Q: The target is methylated-DNA--protein-cysteine methyltransferase from Betaproteobacteria.

Target sequence: MTLPLLSQTLATPIGDLCALFSPKGLCLLEFADQANLAKMQAAIVKQYGKHIAPAPQNHAVYAQLRDELRDYFASSLHTFNVPLDPIGTAFEQQVWQALLQIPYGSTISYAEQARRIGKPTAVRAVAAANGRNRISIVIPCHRVIGSNGRLTGYAGGVERKQFLLQLENNAGCLL

Starting minibinder: MTIKEYFDKVNEEEYEDFFEKLVIFWAEQSDMDDPEEIEELYEDLKKLSKEDFLKLFYKQFPEKEKEDFV

Predicted starting complex, target first:
């Protein structure tokens, strides 16, 4: 017996997001205009041995995600509480867990991220795993930047990364 | 601009920075998660001339341009 993966679309100021939910939680959150979105969805379906069906409007995790994204983009939510089911290897899970510990409005380098997971020489592998993050925004890979402050390595594009960083920095006021 | 055009414009430091980004992208697209394997890829590709690296990179990712890595 298998339960389907459930899907929904959520509008944001920087584009529509496609979400997939497993029984454990949010397993995909990616911008709808990403060229590889269908491949990401297929990989999750293959790993779960299931098909995708629409989530009902009252689906609890979808409703929570919708409300938290609304509040995040309004600068009134600083920590997501929506349950997550990130799909990846043990190393990827370790990398993504370190992302979750970066506070709202803060950034770290890839080298610092590698240090925090106890693998200080694995900077390139950490960067690659950040790029494979399938739960954009909620797992905050946008909070990791290059050592020279440049905005690189964001699946949604540099403009979106810059928007998210400015949103989080401006929450403390531009005045 | 093409990756080749960018490589022809930049100094050695800018080249090395962007080369590293291309190798990280390669590892990402290949689903490599073993740090030792990724470092071996980087070192193997770094031994190539700029021209030979670009031939291999374009063979693997024929439609990629400089702007795809921002």
């Amino acid at each position: 017996m298998t339960l389907p993966l459930l899907s929904q679309t959520l509008a944001t100021p920087i584009g529509d997001l496609c979400a997939l939910f497993s029984p454990k939680g949010l397993c995909l959150l990616e911008f709808a205009d990403q060229a590889n979105l269908a491949k990401m969805q297929a990989a999750i379906v293959k790993q779960y041995g299931k098909h995708i069906a629409p989530a009902p409007q009252n689906h609890a995790v979808y409703a929570q995600l919708r409300d938290e994204l609304r509040d995040y983009f309004a600068s009134s939510l600083h920590t997501f509480n929506v349950p997550l089911d990130p799909i990846g290897t043990a190393f990827e899970q370790q990398v993504w867990q370190a992302l979750l510990q970066i506070p709202y409005g803060s950034t770290i380098s890839y080298a610092e991220q590698a240090r925090r997971i106890g693998k200080p020489t694995a900077v390139r592998a950490v960067a690659a795993a950040n790029g494979r993050n399938r739960i954009s925004i909620v797992i905050p890979c946008h909070r990791v930047i290059g050592s020279n402050g440049r905005l690189t390595g964001y699946a949604g594009g540099v403009e979106r990364k810059q928007f998210l960083l400015q949103l989080e920095n401006n929450a403390g006021c531009l005045l | 601009m093409t990756i080749k055009e960018y490589f022809d414009k930049v100094n050695e430091e800018e080249y090395e920075d962007f080369f590293e980004k291309l190798v990280i992208f390669w590892a990402e697209q290949s689903d490599m998660d073993d740090p030792e394997e990724i470092e071996e890829l980087y070192e193997d590709l770094k031994k190539l001339s700029k021209e030979d690296f670009l031939k291999l990179f374009y063979k693997q990712f024929p439609e990629k341009e400089k702007e795809d890595f921002v």

A: All structures and outcomes here are model predictions, untested by experiment.

Q: What does the binder swap E28M do?

A: It is predicted to stabilize the complex and becomes the incumbent. Both side chains, on helix 2, lie against the target's A128 and G131, and the backbone still hydrogen-bonds to target R132. This small nonpolar patch probably prefers an uncharged neighbor.

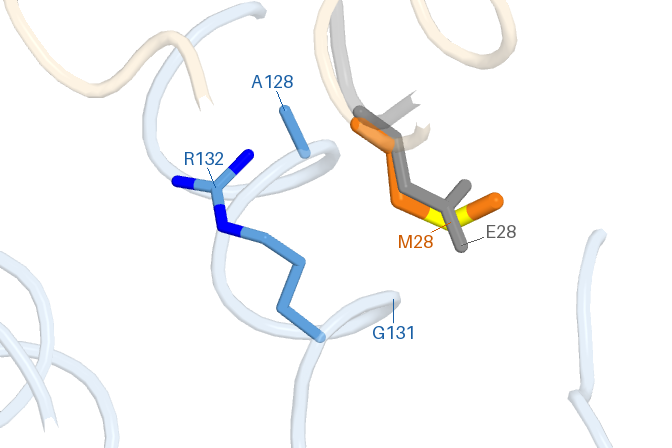
E28M beside target A128, G131 and R132, with the old side chain gray, the new orange and the target blue. Each close-up shows one of several predicted models, with close polar atoms joined by dashes; the discussion ignores those that don't recur across predictions.

Q: And I24L?

A: This is predicted to be very harmful. On helix 2, isoleucine nestles against the target's R124, A127 and A128, while leucine leaves no reliable binding arrangement. They are the same size, so shape seems to matter.

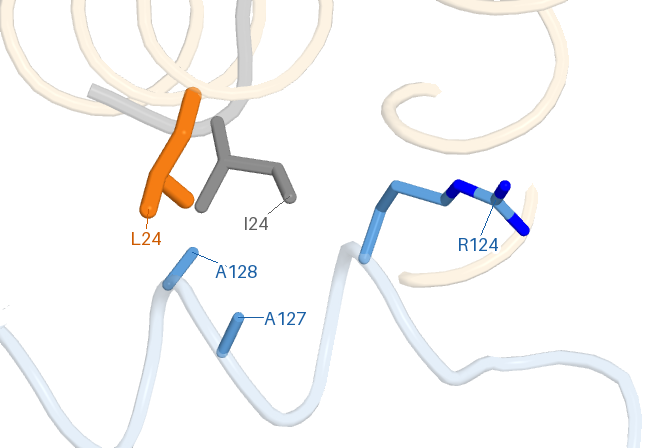
I24L with target R124, A127 and A128.

Q: What about E20R, on the same helix?

A: The swap is predicted to destabilize the complex severely. Glutamate forms a salt bridge with the target's R124, and with arginine the binder cannot be placed with confidence. Attraction presumably turns into repulsion.

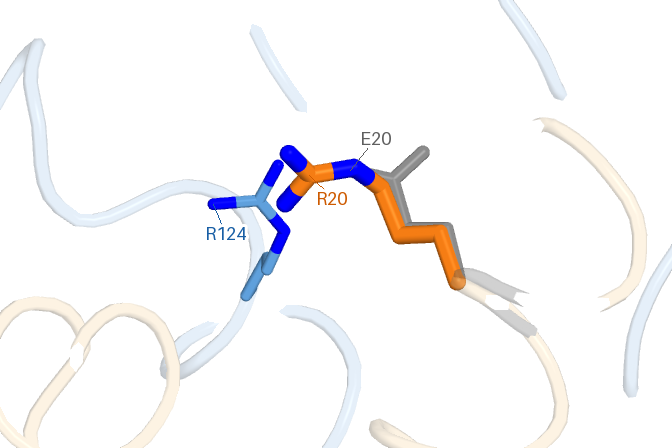
E20R laid onto the earlier pose, with target R124.

Q: How does I24Y fare?

A: It is predicted to be very harmful, and no dependable pose emerges. Tyrosine's ring may be too bulky for isoleucine's place against the target helix.

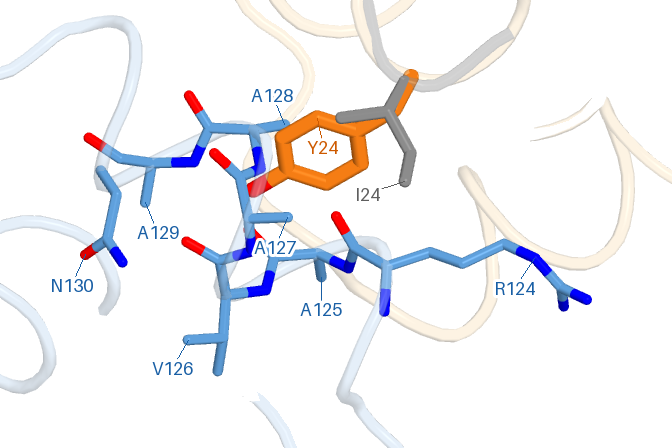
I24Y laid onto the earlier pose, with target residues R124 through N130.

Q: What happens with K21E?

A: This candidate is predicted to be helpful and takes over as incumbent. Lysine on helix 2 rested against the target's T152. Glutamate instead meets G149 and hydrogen-bonds to the backbone of R150 and L151 in that loop, whose amide groups likely suit a carboxylate. Binder F18 and L22 also gain contact with target L151, and I24 with T152.

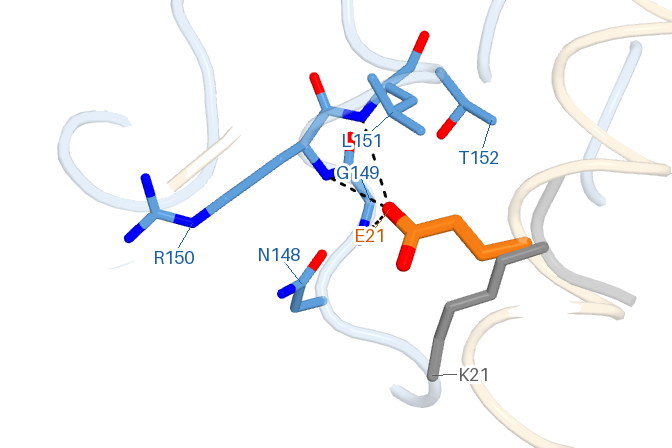
K21E beside the target loop from N148 to T152.

Q: And I24M?

A: Methionine is predicted to destabilize the complex greatly. It keeps the target's A127 but loses R124, A128 and T152, and binder F18, E20 and E21 lose packing too. Isoleucine's compact shape, branched next to the backbone, may be what all these replacements lack.

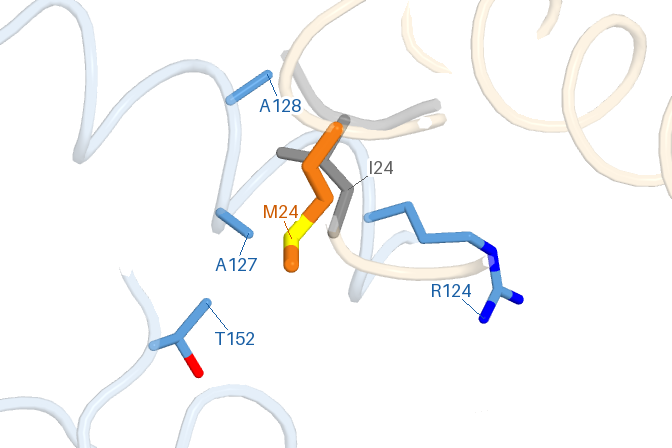
I24M with target R124, A127, A128 and T152.

Q: What does F25L+P35K do?

A: The pair is predicted to be very harmful, leaving the binder's placement uncertain. F25 on helix 2 covered the target's L151 and T152, while P35 on helix 3 sat against F91, A122 and A125. Shrinking one nonpolar side chain or charging the other could be responsible.

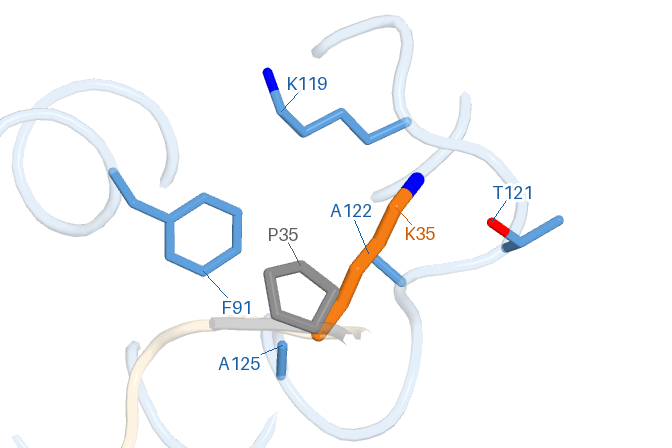
P35K laid onto the earlier pose, near target F91, A122 and A125.

Q: How about M28A?

A: It is predicted to be harmless, with no gain, so methionine stays. Alanine retains the target's A128 and G131 but loses R132 and T152, and binder F18 and E21 give up some loop contacts. The earlier benefit may therefore owe more to removing glutamate than to methionine's length.

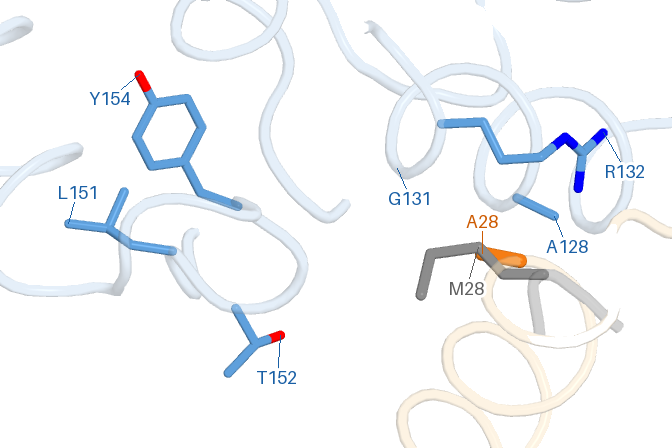
M28A with target A128, G131, R132 and T152.

Q: What about the binder's E39R, on helix 3?

A: This is predicted to destabilize the complex sharply, with no convincing pose. Like binder E20, E39 forms a salt bridge with the target's R124, which would likely repel another arginine.

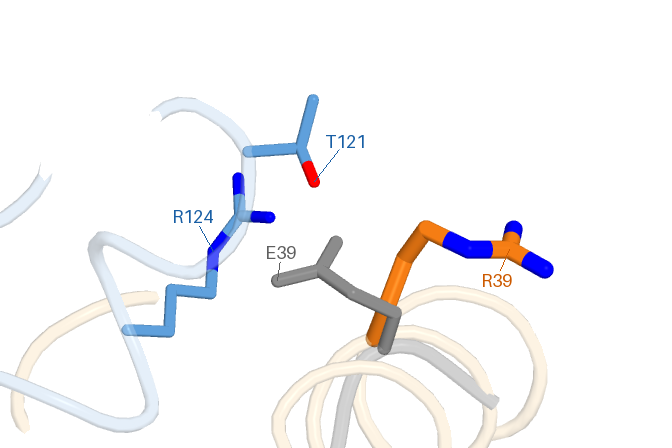
E39R laid onto the earlier pose, with target T121 and R124.

Q: And L22F+E39A?

A: Together they are predicted to be very harmful. Phenylalanine on helix 2 keeps leucine's contact with the target's L151, and binder F18 gains N148. But alanine forfeits the salt bridge to R124, and binder P35 loses F91. The missing charge is a plausible cause, though neither swap is isolated.

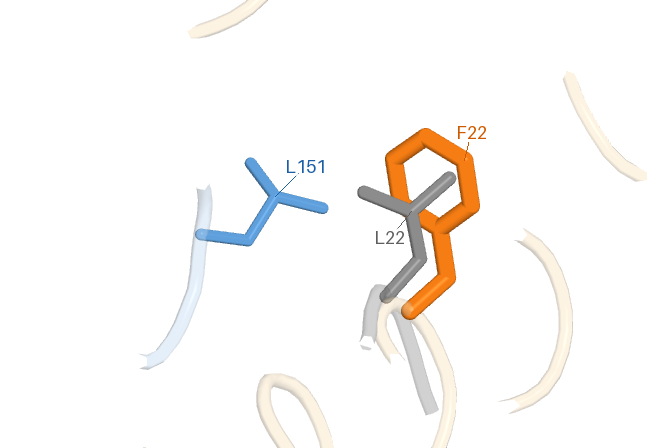
L22F beside target L151.

Q: What comes of Q29M+I38V?

A: This pair is predicted to stabilize the complex, making it the incumbent. Glutamine had no lasting target contact, and methionine only grazes the target's K39. On helix 3, the smaller valine meets target R124 and A125 just as isoleucine did. These contacts explain little, and neither swap can take the credit alone.

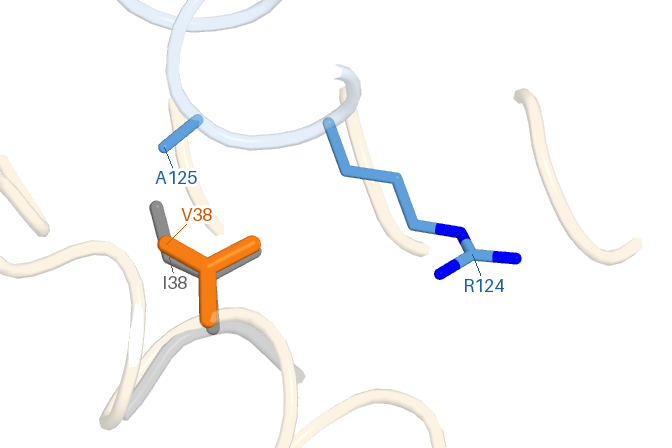
I38V with target R124 and A125.

Q: How does E40K fare?

A: The charge reversal is predicted to be harmless but is not kept. Neither residue at this helix 3 position engages the target steadily, which probably explains the tolerance, although binder E21 loses its hold on target G149.

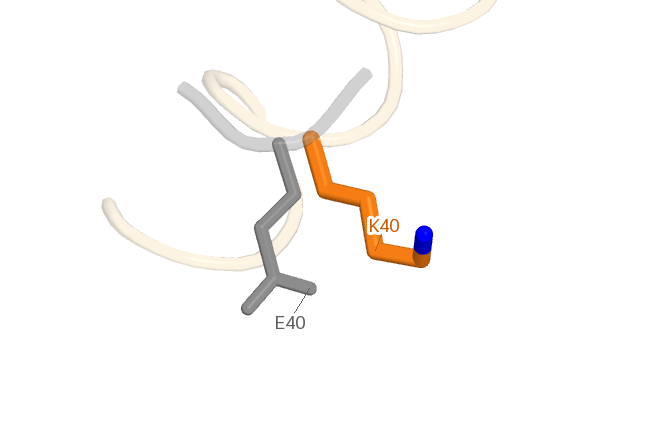
E40K, with no target residue close enough to draw.

Q: And M32L?

A: Stability is predicted to stay about level, so the incumbent stands. This binder loop residue hydrogen-bonds to the target's R132 through its backbone, which leucine supplies equally well.

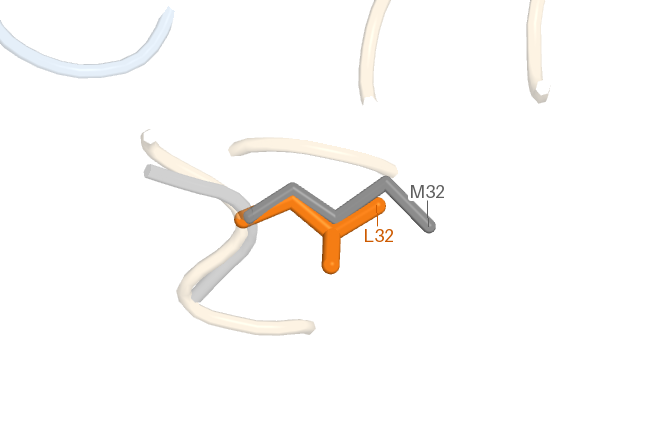
M32L, with no target residue close enough to draw.

Q: What about E36D?

A: It is predicted to be harmless, and the incumbent remains. The shorter acid keeps the charge at a helix 3 position with no persistent target contact before or after.

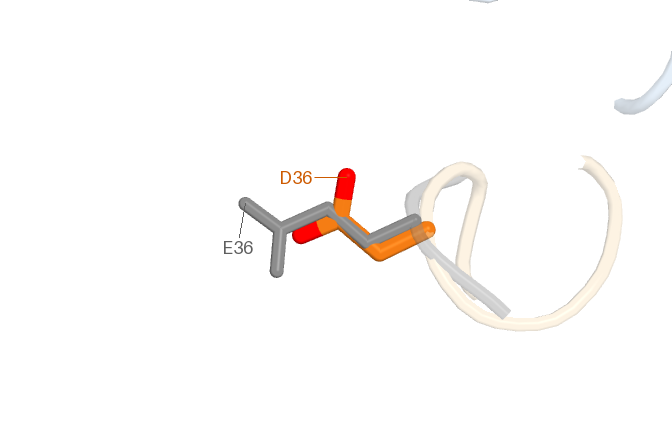
E36D, with no target residue close enough to draw.

Q: What does L22F+F25L do?

A: The combination is predicted to destabilize the complex. Both positions let go of the target's L151, and position 25 trades T152 for Y154. Binder E21 also loses its hydrogen bonds to target G149 and R150. Exchanging the side chains seems to spoil the fit along this loop, though either swap could be responsible.

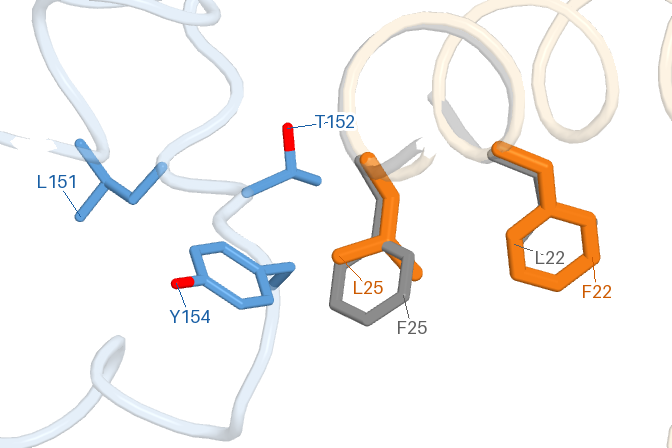
L22F+F25L with target L151, T152 and Y154.

Q: And K64L, on helix 5?

A: This candidate is predicted to be harmless and is not adopted. Lysine only brushed the target's L151, whereas leucine settles against Y154, as does binder F25. Meanwhile E21 loses target G149 and I24 loses T152, so gains and losses may cancel.

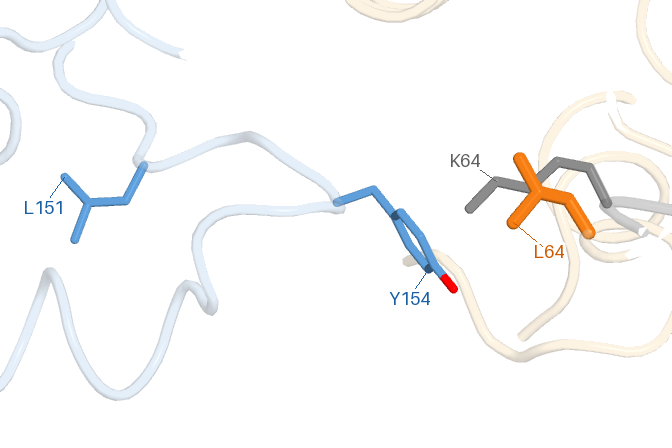
K64L with target L151 and Y154.

Q: How about E39D?

A: Aspartate is predicted to leave stability about unchanged, and glutamate stays. The salt bridge to the target's R124 survives, suggesting that charge matters more than length here. Elsewhere, binder E21 gains a salt bridge to target R150, and F25 loses T152.

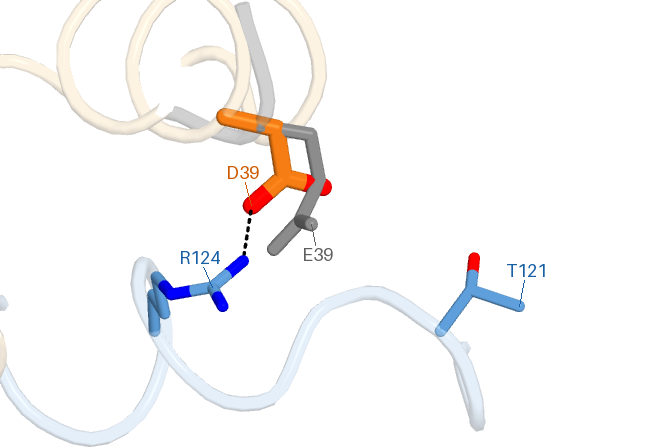
E39D with target T121 and R124.

Q: What happens with V70Q?

A: It is predicted to be harmless, without displacing the incumbent. The binder's terminal valine only skims the target's R150, and glutamine makes no regular contact, so little seems to be at stake.

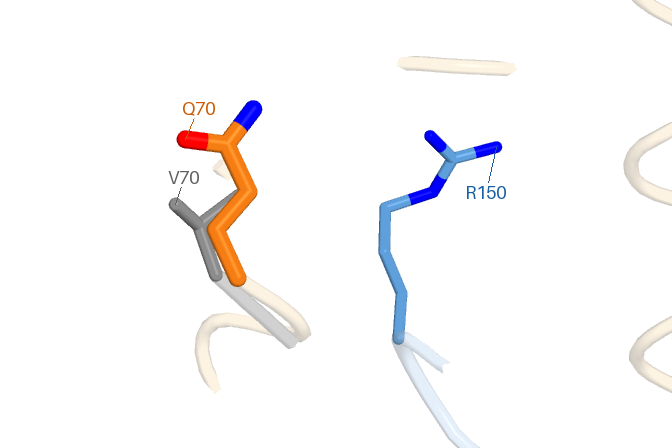
V70Q near target R150.

Q: Which design comes out best overall?

A: The one carrying K21E+E28M+Q29M+I38V. It is predicted to form a much more stable complex than the starting design, with a confidently modelled interface.

Final sequence: MTIKEYFDKVNEEEYEDFFEELVIFWAMMSDMDDPEEVEELYEDLKKLSKEDFLKLFYKQFPEKEKEDFV

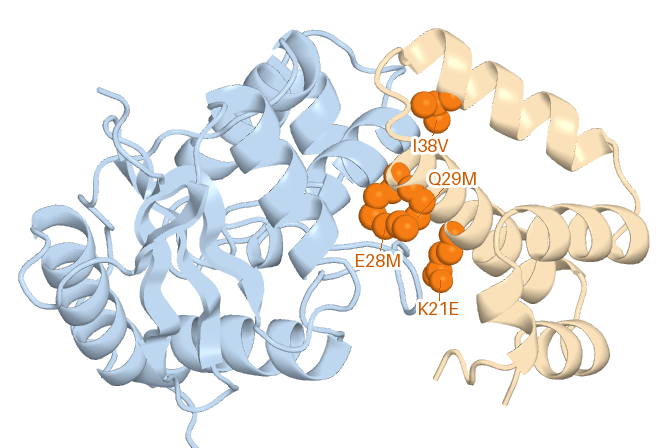
The final complex, with the target pale blue, the binder pale orange and the changed side chains as orange spheres.

Q: What does this target want from a binder?

A: The predictions favor acids at binder positions 20 and 39 to pair with the target's R124, with either glutamate or aspartate serving at 39. They favor isoleucine at 24 against target A127 and A128, and an uncharged residue at 28 beside A128 and G131. Along the target's loop from N148 to T152, they favor glutamate at 21 for backbone hydrogen bonds, with nonpolar F18, L22 and F25 covering L151.

The modelled interface also rests on binder P35 and V38 against target A125, Y42 against R124, D33 hydrogen-bonding to T89, and the backbone at 27, 28 and 32 bonding to R132, though not all of these are probed separately. Positions 32, 36, 40, 64 and 70 tolerate the swaps tried.

The predictions argue against arginine at 20 or 39, against leucine, methionine or tyrosine at 24, and against the pairs F25L+P35K, L22F+E39A and L22F+F25L.